A binder for this bacterial Tc1-like transposase DDE domain-containing protein faces a chemically mixed site. Nonpolar strand residues and helical tryptophans lie alongside lysine-bearing loops and exposed backbone, so covering the oily surface risks burying polar groups without partners. Every judgement of binding here rests on computed structures and interfaces, not on experiment.

Target sequence: MATACVKNQDNLRVRLMLQDEARFGRMSDPRACWAPSPHRPVVNLALVREFRYEYAAVSPWDGDIDHMTREKMNTESMSCFLKQVSKAHPDEFTVMIVDGASSHKGKELEIPKNISLVFLPPYSPELNPAEQIWNILRRDYFANRVFDSLDAAIGQVGRGITLMAKNKEAVKNLTNWHWTSVETY

Starting design, a 68-residue minibinder: QKLTEEEKKVIDNFMNVSKELIDEGIISPEDLVNSIEEQADKYPEEEKEFIKEKKKRAEELLEKYRKQ

Backbone model:
Amino acid sequence: MATACVKNQDNLRVRLMLQDEARFGRMSDPRACWAPSPHRPVVNLALVREFRYEYAAVSPWDGDIDHMTREKMNTESMSCFLKQVSKAHPDEFTVMIVDGASSHKGKELEIPKNISLVFLPPYSPELNPAEQIWNILRRDYFANRVFDSLDAAIGQVGRGITLMAKNKEAVKNLTNWHWTSVETY
Amino acid sequence: QKLTEEEKKVIDNFMNVSKELIDEGIISPEDLVNSIEEQADKYPEEEKEFIKEKKKRAEELLEKYRKQ
Repeated sequence: MATACVKNQDNLRVRLMLQDEARFGRMSDPRACWAPSPHRPVVNLALVREFRYEYAAVSPWDGDIDHMTREKMNTESMSCFLKQVSKAHPDEFTVMIVDGASSHKGKELEIPKNISLVFLPPYSPELNPAEQIWNILRRDYFANRVFDSLDAAIGQVGRGITLMAKNKEAVKNLTNWHWTSVETY
Repeated sequence: QKLTEEEKKVIDNFMNVSKELIDEGIISPEDLVNSIEEQADKYPEEEKEFIKEKKKRAEELLEKYRKQ
């Protein structure tokens, strides 16, 4: 059996993250996405009401983004997201700023040992720089779009975040508010 | 079980981030203590001393803000 090789410097690095969730469906902006008739089929109303949730955490110090698509916004999904983040940054201790409403669900929430959550007050989206990710995503990747399926819409969410994450300086600038620059020693 | 120096430094960095959030008015000192209490039972038992130290420092920080 291979013993996990624990490096002593792993406990010295801290990562700040800003976490949020957003809901996405097939219809982003019904009238901004017109097309010449008659090539637009009537959308089934039940299909318009199908959604997926994108979990994202932004690291303002280096512009990194962790993200995961989930079918539901619940304790299980948050636990899965936290596990993914923990595995992506195994040699760092993460301080994750989270929305208080979503973080209070279920006693079954599992938090990895290298992550600590700090809860924002309820109803405080204007305090979370991570909201800027959704603003850009909807503006630049969803505006004037009509999707043929939920899978197509979610595919576009994934492509949008991946492209944003390739430009780490832009992500840093988007989320580098004065308070996210807290120095660690 | 005792905290390592690395664990103490992690707690110091956690407290530095938390203090900045409080100073900017994003959370209250009470919000910090409540956050730690709400998380405590979501960690493995072997993390008990780590959580206890975070809570202790958060309560000390709360008392400092109350004296102002």

## Candidate 1: position 20

The edit p.Glu20Leu replaces a glutamate in the binder's first helix that rests against target Val182. The modelled interaction is essentially unchanged, and the starting design stays. Leucine touches the same valine, while binder Glu38 gains a salt bridge to target Lys105, with no net benefit.

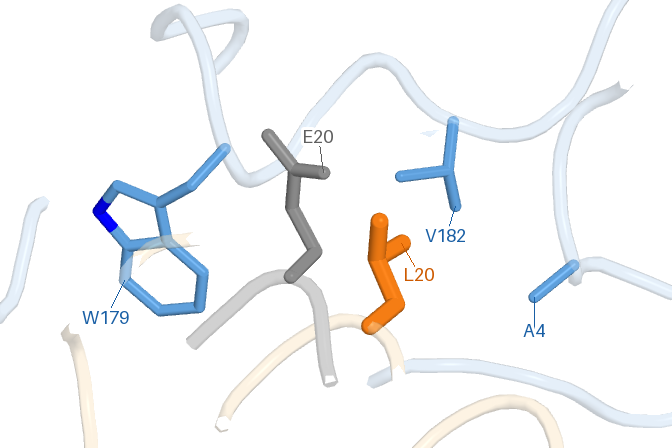
The p.Glu20Leu edit near target Trp179 and Val182, with the old side chain gray, the new one orange and target residues blue. In every panel, a dashed line is a polar contact in that particular model; the description keeps to bonds found in a majority of the models.

## Candidate 2: position 43

Binder Tyr43, in a loop, lies against target Ile111 and hydrogen-bonds to the backbone of Ile115. With p.Tyr43Met, the modelled interaction holds steady, and tyrosine is kept. Methionine only grazes target Ile111 and Lys113, suggesting that the hydrogen bond is dispensable.

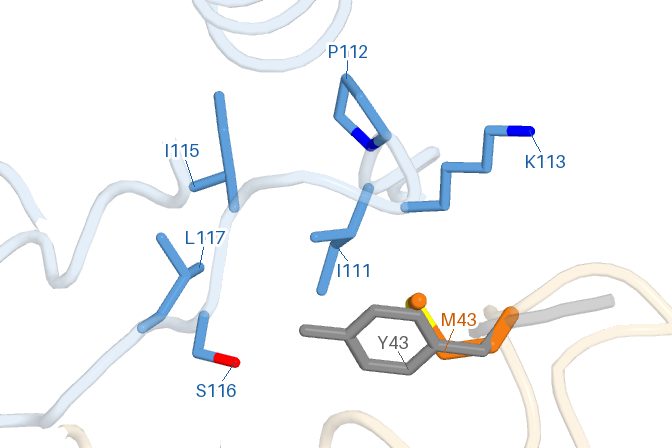
The p.Tyr43Met edit beside target Ile111, Lys113 and Ile115.

## Candidate 3: position 54

In the third helix, p.Lys54Arg replaces a lysine that hydrogen-bonds to target Ser116. The modelled interaction gets much stronger, making this the best design so far. Arginine keeps that bond and also meets target Phe93, probably because its flat, charged guanidinium group suits an aromatic neighbour. Binder Glu38 additionally contacts target Lys105.

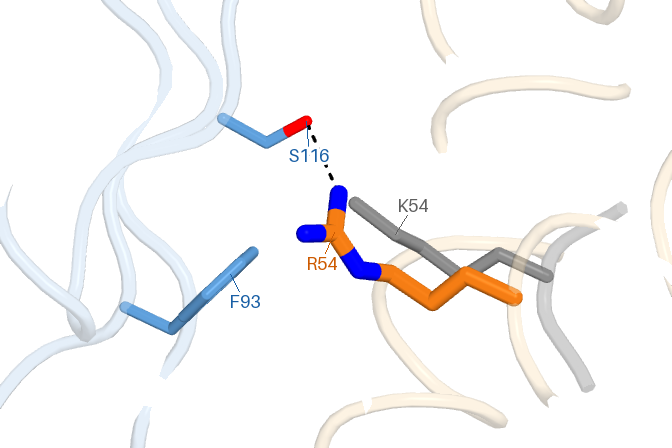
The p.Lys54Arg edit with target Phe93 and Ser116.

## Candidate 4: position 9

The edit p.Lys9Met changes a first-helix lysine that has no lasting target contact in the best design so far. A stronger modelled interaction results, and the edit is carried forward. Methionine makes no persistent contact in this model either, so the contacts leave the gain unexplained.

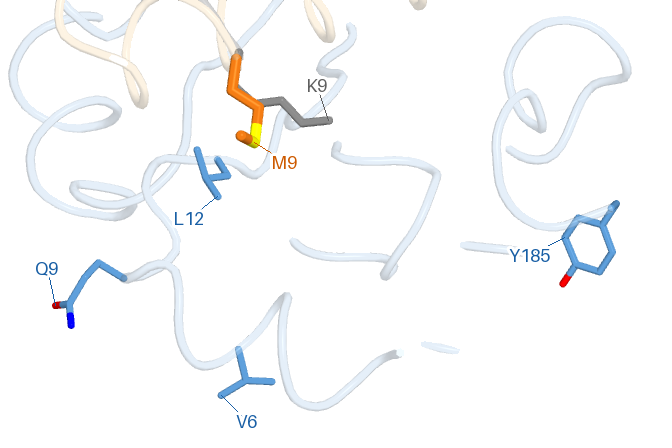
The p.Lys9Met edit near target Gln9, Leu12 and Tyr185.

## Candidate 5: positions 13, 36 and 40

This candidate combines p.Asn13Arg, p.Ile36Gln and p.Ala40Glu. Binder Asn13, in the first helix, touches target Val14, whereas the two second-helix residues have no regular partner. The modelled interaction strengthens, and all three edits join the best design so far.

Binder Arg13 retains the valine contact and hydrogen-bonds to target Gln9 and the backbone of Leu12. Binder Gln36 bonds to target Ser116, against which binder Arg54 now also packs, while Glu40 remains unengaged. The added hydrogen bonds plausibly help, but no edit can be credited alone.

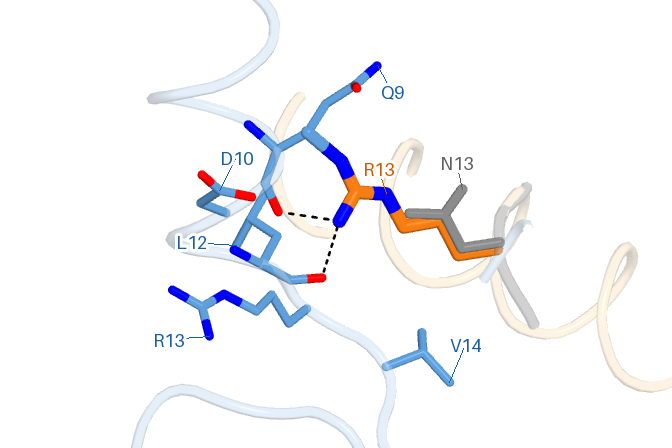
The p.Asn13Arg edit with target Gln9, Leu12 and Val14.

## Candidate 6: positions 24, 26 and 42

Here p.Glu24Gln, p.Ile26Met and p.Lys42Gln come together. Binder Glu24 and Ile26, around the end of the first helix, touch target Trp179. The loop residue Lys42 lies along target Lys105, Leu109 and Ile111, sharing a backbone hydrogen bond with the last. The modelled interaction becomes much weaker, and the edits are dropped.

Yet contacts are added: binder Gln24 bonds to target His178, Met26 reaches target Leu127, and Gln42 bonds to the backbone of target Gly106, though it leaves Lys105. Binder Glu38 forms a salt bridge with that lysine. These changes neither explain the loss nor single out an edit.

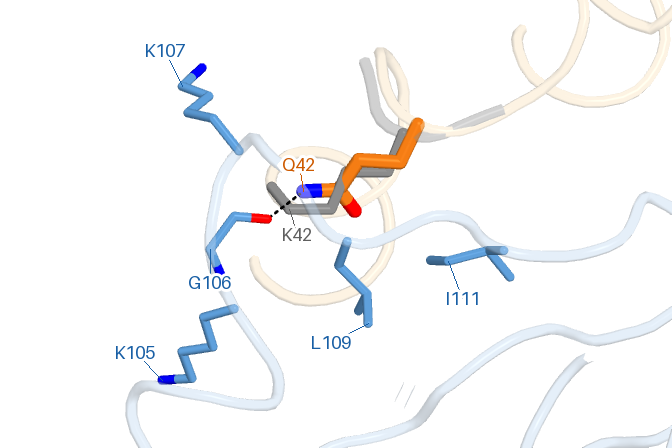
The p.Lys42Gln edit beside target Lys105, Gly106, Leu109 and Ile111.

## Candidate 7: position 27

Binder Ile27, in the loop after the first helix, sits against target Val118. Under p.Ile27Glu the modelled interaction weakens sharply, so isoleucine stays. The binder can no longer be placed reliably, probably because a carboxylate pays heavily for shedding water against a nonpolar surface.

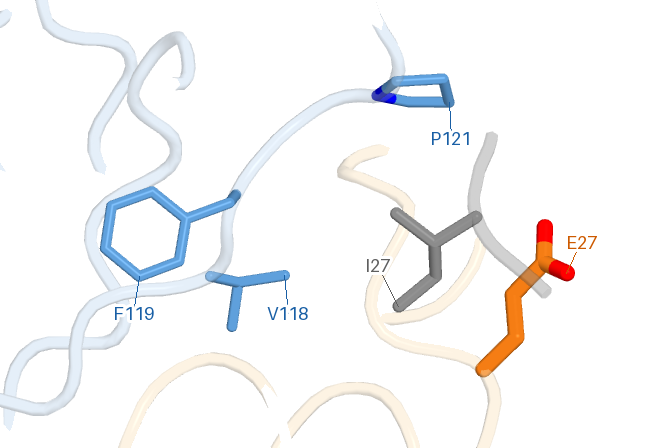
The p.Ile27Glu variant laid onto the earlier design's pose, near target Val118, Phe119 and Pro121.

## Candidate 8: position 54

The edit p.Arg54Gln replaces the arginine that contacts target Phe93 and hydrogen-bonds to Ser116. The modelled interaction is far weaker, and arginine is retained. No dependable binding arrangement emerges. Glutamine is shorter than both lysine and arginine and is uncharged, so reach, positive charge or both appear to matter.

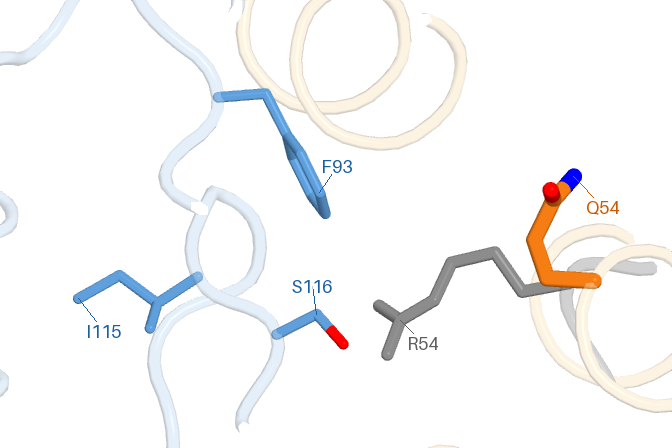
The p.Arg54Gln variant overlaid on the earlier design's pose, with target Phe93 and Ser116.

## Candidate 9: position 59

With p.Glu59Lys, charge is reversed at a third-helix position that has no sustained target contact. The modelled interaction stays about level, and the edit is not adopted. Lysine also finds no partner, as expected away from the interface.

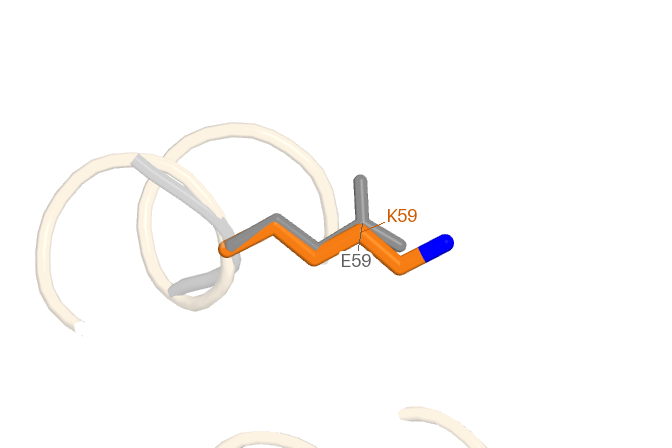
The p.Glu59Lys edit, with no target residue close enough to be drawn.

## Candidate 10: position 43

Binder Tyr43 now lies against target Ile111, Pro112 and Lys113, and still bonds to the backbone of Ile115. Introducing p.Tyr43Gln leaves the modelled interaction much weaker, and tyrosine remains. The binder's placement becomes uncertain. Since methionine is tolerated, albeit in the starting design, nonpolar character probably matters more here than hydrogen bonding.

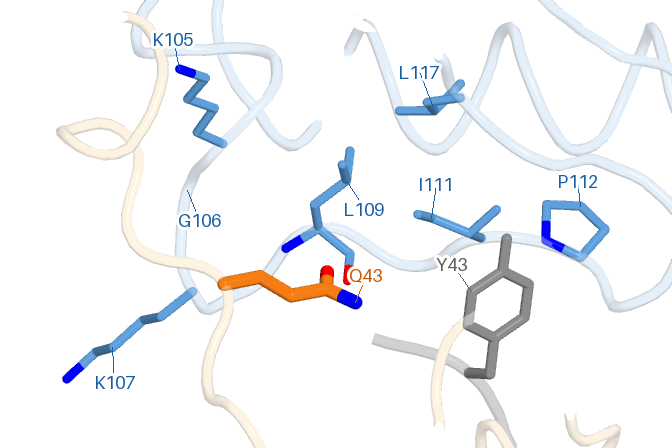
The p.Tyr43Gln variant laid onto the earlier design's pose, near target Ile111, Pro112 and Leu117.

## Candidate 11: positions 16, 21 and 42

The edits are p.Asn16His, p.Leu21Phe and p.Lys42Asn. In the first helix, binder Asn16 touches target Tyr185 and Leu21 touches target Trp179, while Lys42 follows the target's Lys105 to Ile111 stretch. The modelled interaction gets weaker, and none is kept.

Binder His16 trades the tyrosine for a bond to the backbone of target Glu183, and Phe21 adds target Leu16 and Ile97. Binder Asn42 leaves target Lys105 but bonds to the backbones of Gly106, Lys107 and Leu109. Losing binder Lys42, as in candidate 6, may contribute, but that change is not isolated.

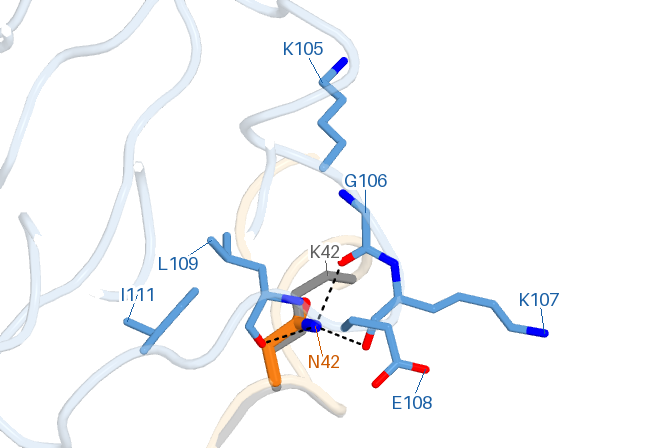
The p.Lys42Asn edit beside target Lys105, Gly106, Lys107 and Leu109.

## Candidate 12: position 35

In the second helix, p.Ser35Phe replaces a serine that rests on target Phe119 and hydrogen-bonds to its backbone. A large weakening of the modelled interaction follows, so serine stays. The model yields no trustworthy placement. Phenylalanine lacks the hydroxyl and is probably too bulky so near the target strand.

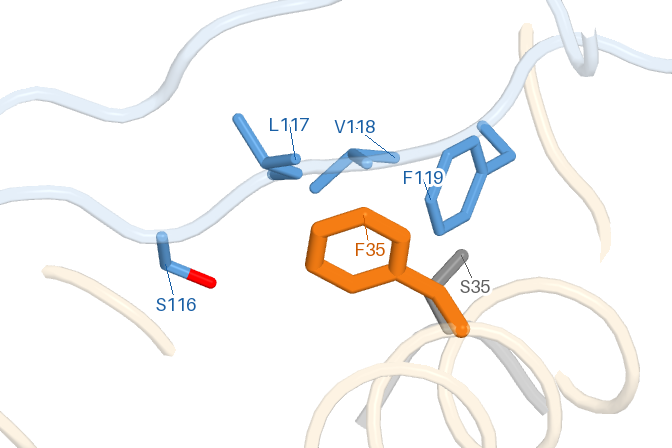
The p.Ser35Phe variant overlaid on the earlier design's pose, beside target Val118 and Phe119.

## Candidate 13: position 47

The edit p.Glu47Ala removes a loop glutamate that forms a salt bridge with target Lys113. The modelled interaction hardly changes, and glutamate is kept. Alanine still touches the lysine, which gains a salt bridge with binder Glu7 and a contact with binder Phe50, perhaps compensating for the lost pairing.

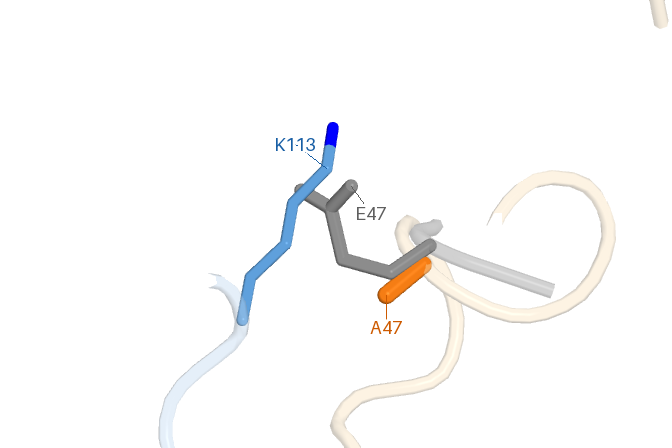
The p.Glu47Ala edit with target Lys113.

## Candidate 14: position 16

With p.Asn16Ser, the first-helix residue touching target Tyr185 is shortened. The modelled interaction is much the same, so the best design so far stands. Serine has no consistent partner, implying that the tyrosine contact contributes little.

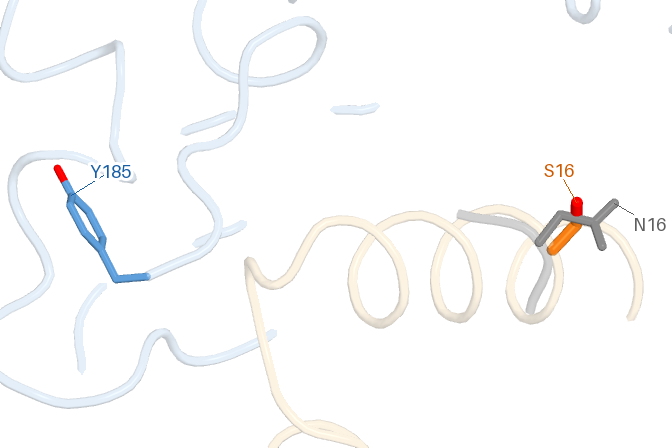
The p.Asn16Ser edit near target Tyr185.

## Candidate 15: position 17

Binder Val17, in the first helix, only brushes target Val14, Trp61 and Val95. After p.Val17Asp, the modelled interaction is far weaker, and valine is retained. No binding geometry is predicted with confidence. Even a loosely fitting valine can occupy a nonpolar environment where a buried charge would presumably be costly.

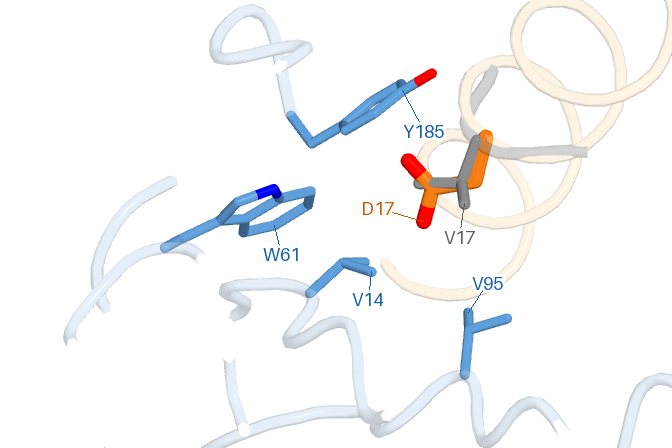
The p.Val17Asp variant laid onto the earlier design's pose, with target Val14, Trp61 and Val95.

## The resulting design

The best design overall is candidate 5, carrying p.Lys9Met, p.Asn13Arg, p.Ile36Gln, p.Ala40Glu and p.Lys54Arg. Its interface is predicted with confidence, and its modelled interaction is much stronger than the starting design's. In this final model, binder Met9 does touch target Gln9 and Leu12.

Final sequence: QKLTEEEKMVIDRFMNVSKELIDEGIISPEDLVNSQEEQEDKYPEEEKEFIKERKKRAEELLEKYRKQ

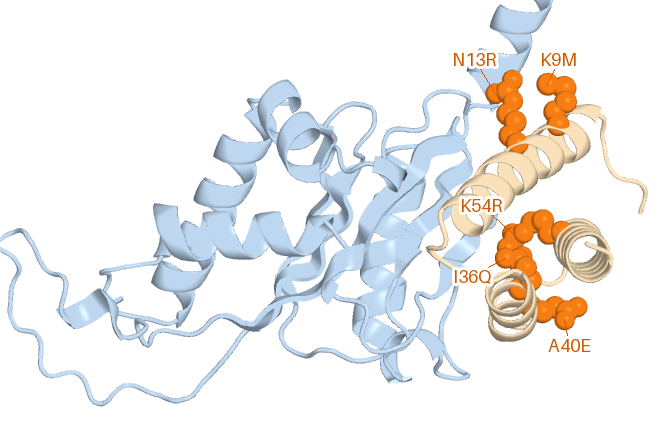
The final complex, with the target pale blue, the binder pale orange and side chains that differ from the start as orange spheres.

## What the target wants

The predictions favor arginine at binder position 54, spanning target Phe93 and Ser116, and a small hydrogen-bonding residue at 35 against the backbone of target Phe119. They favor nonpolar side chains at 17, near target Val95, at 27, on target Val118, and at 43, beside target Ile111. Methionine at 9 helps, as do binder Arg13, Gln36 and Glu40 as a group. Binder Val10, Phe14 and Phe50 cover target Phe93, and binder Gln39 bonds to the backbone of target Leu117, but these are untested.

Binder positions 16, 20, 47 and 59 tolerate the single edits tried. The predictions argue against acids at 17 or 27, bulk at 35 and glutamine at 43 or 54, and more tentatively against replacing binder Lys42. Extra hydrogen bonds alone do not ensure a stronger modelled interaction.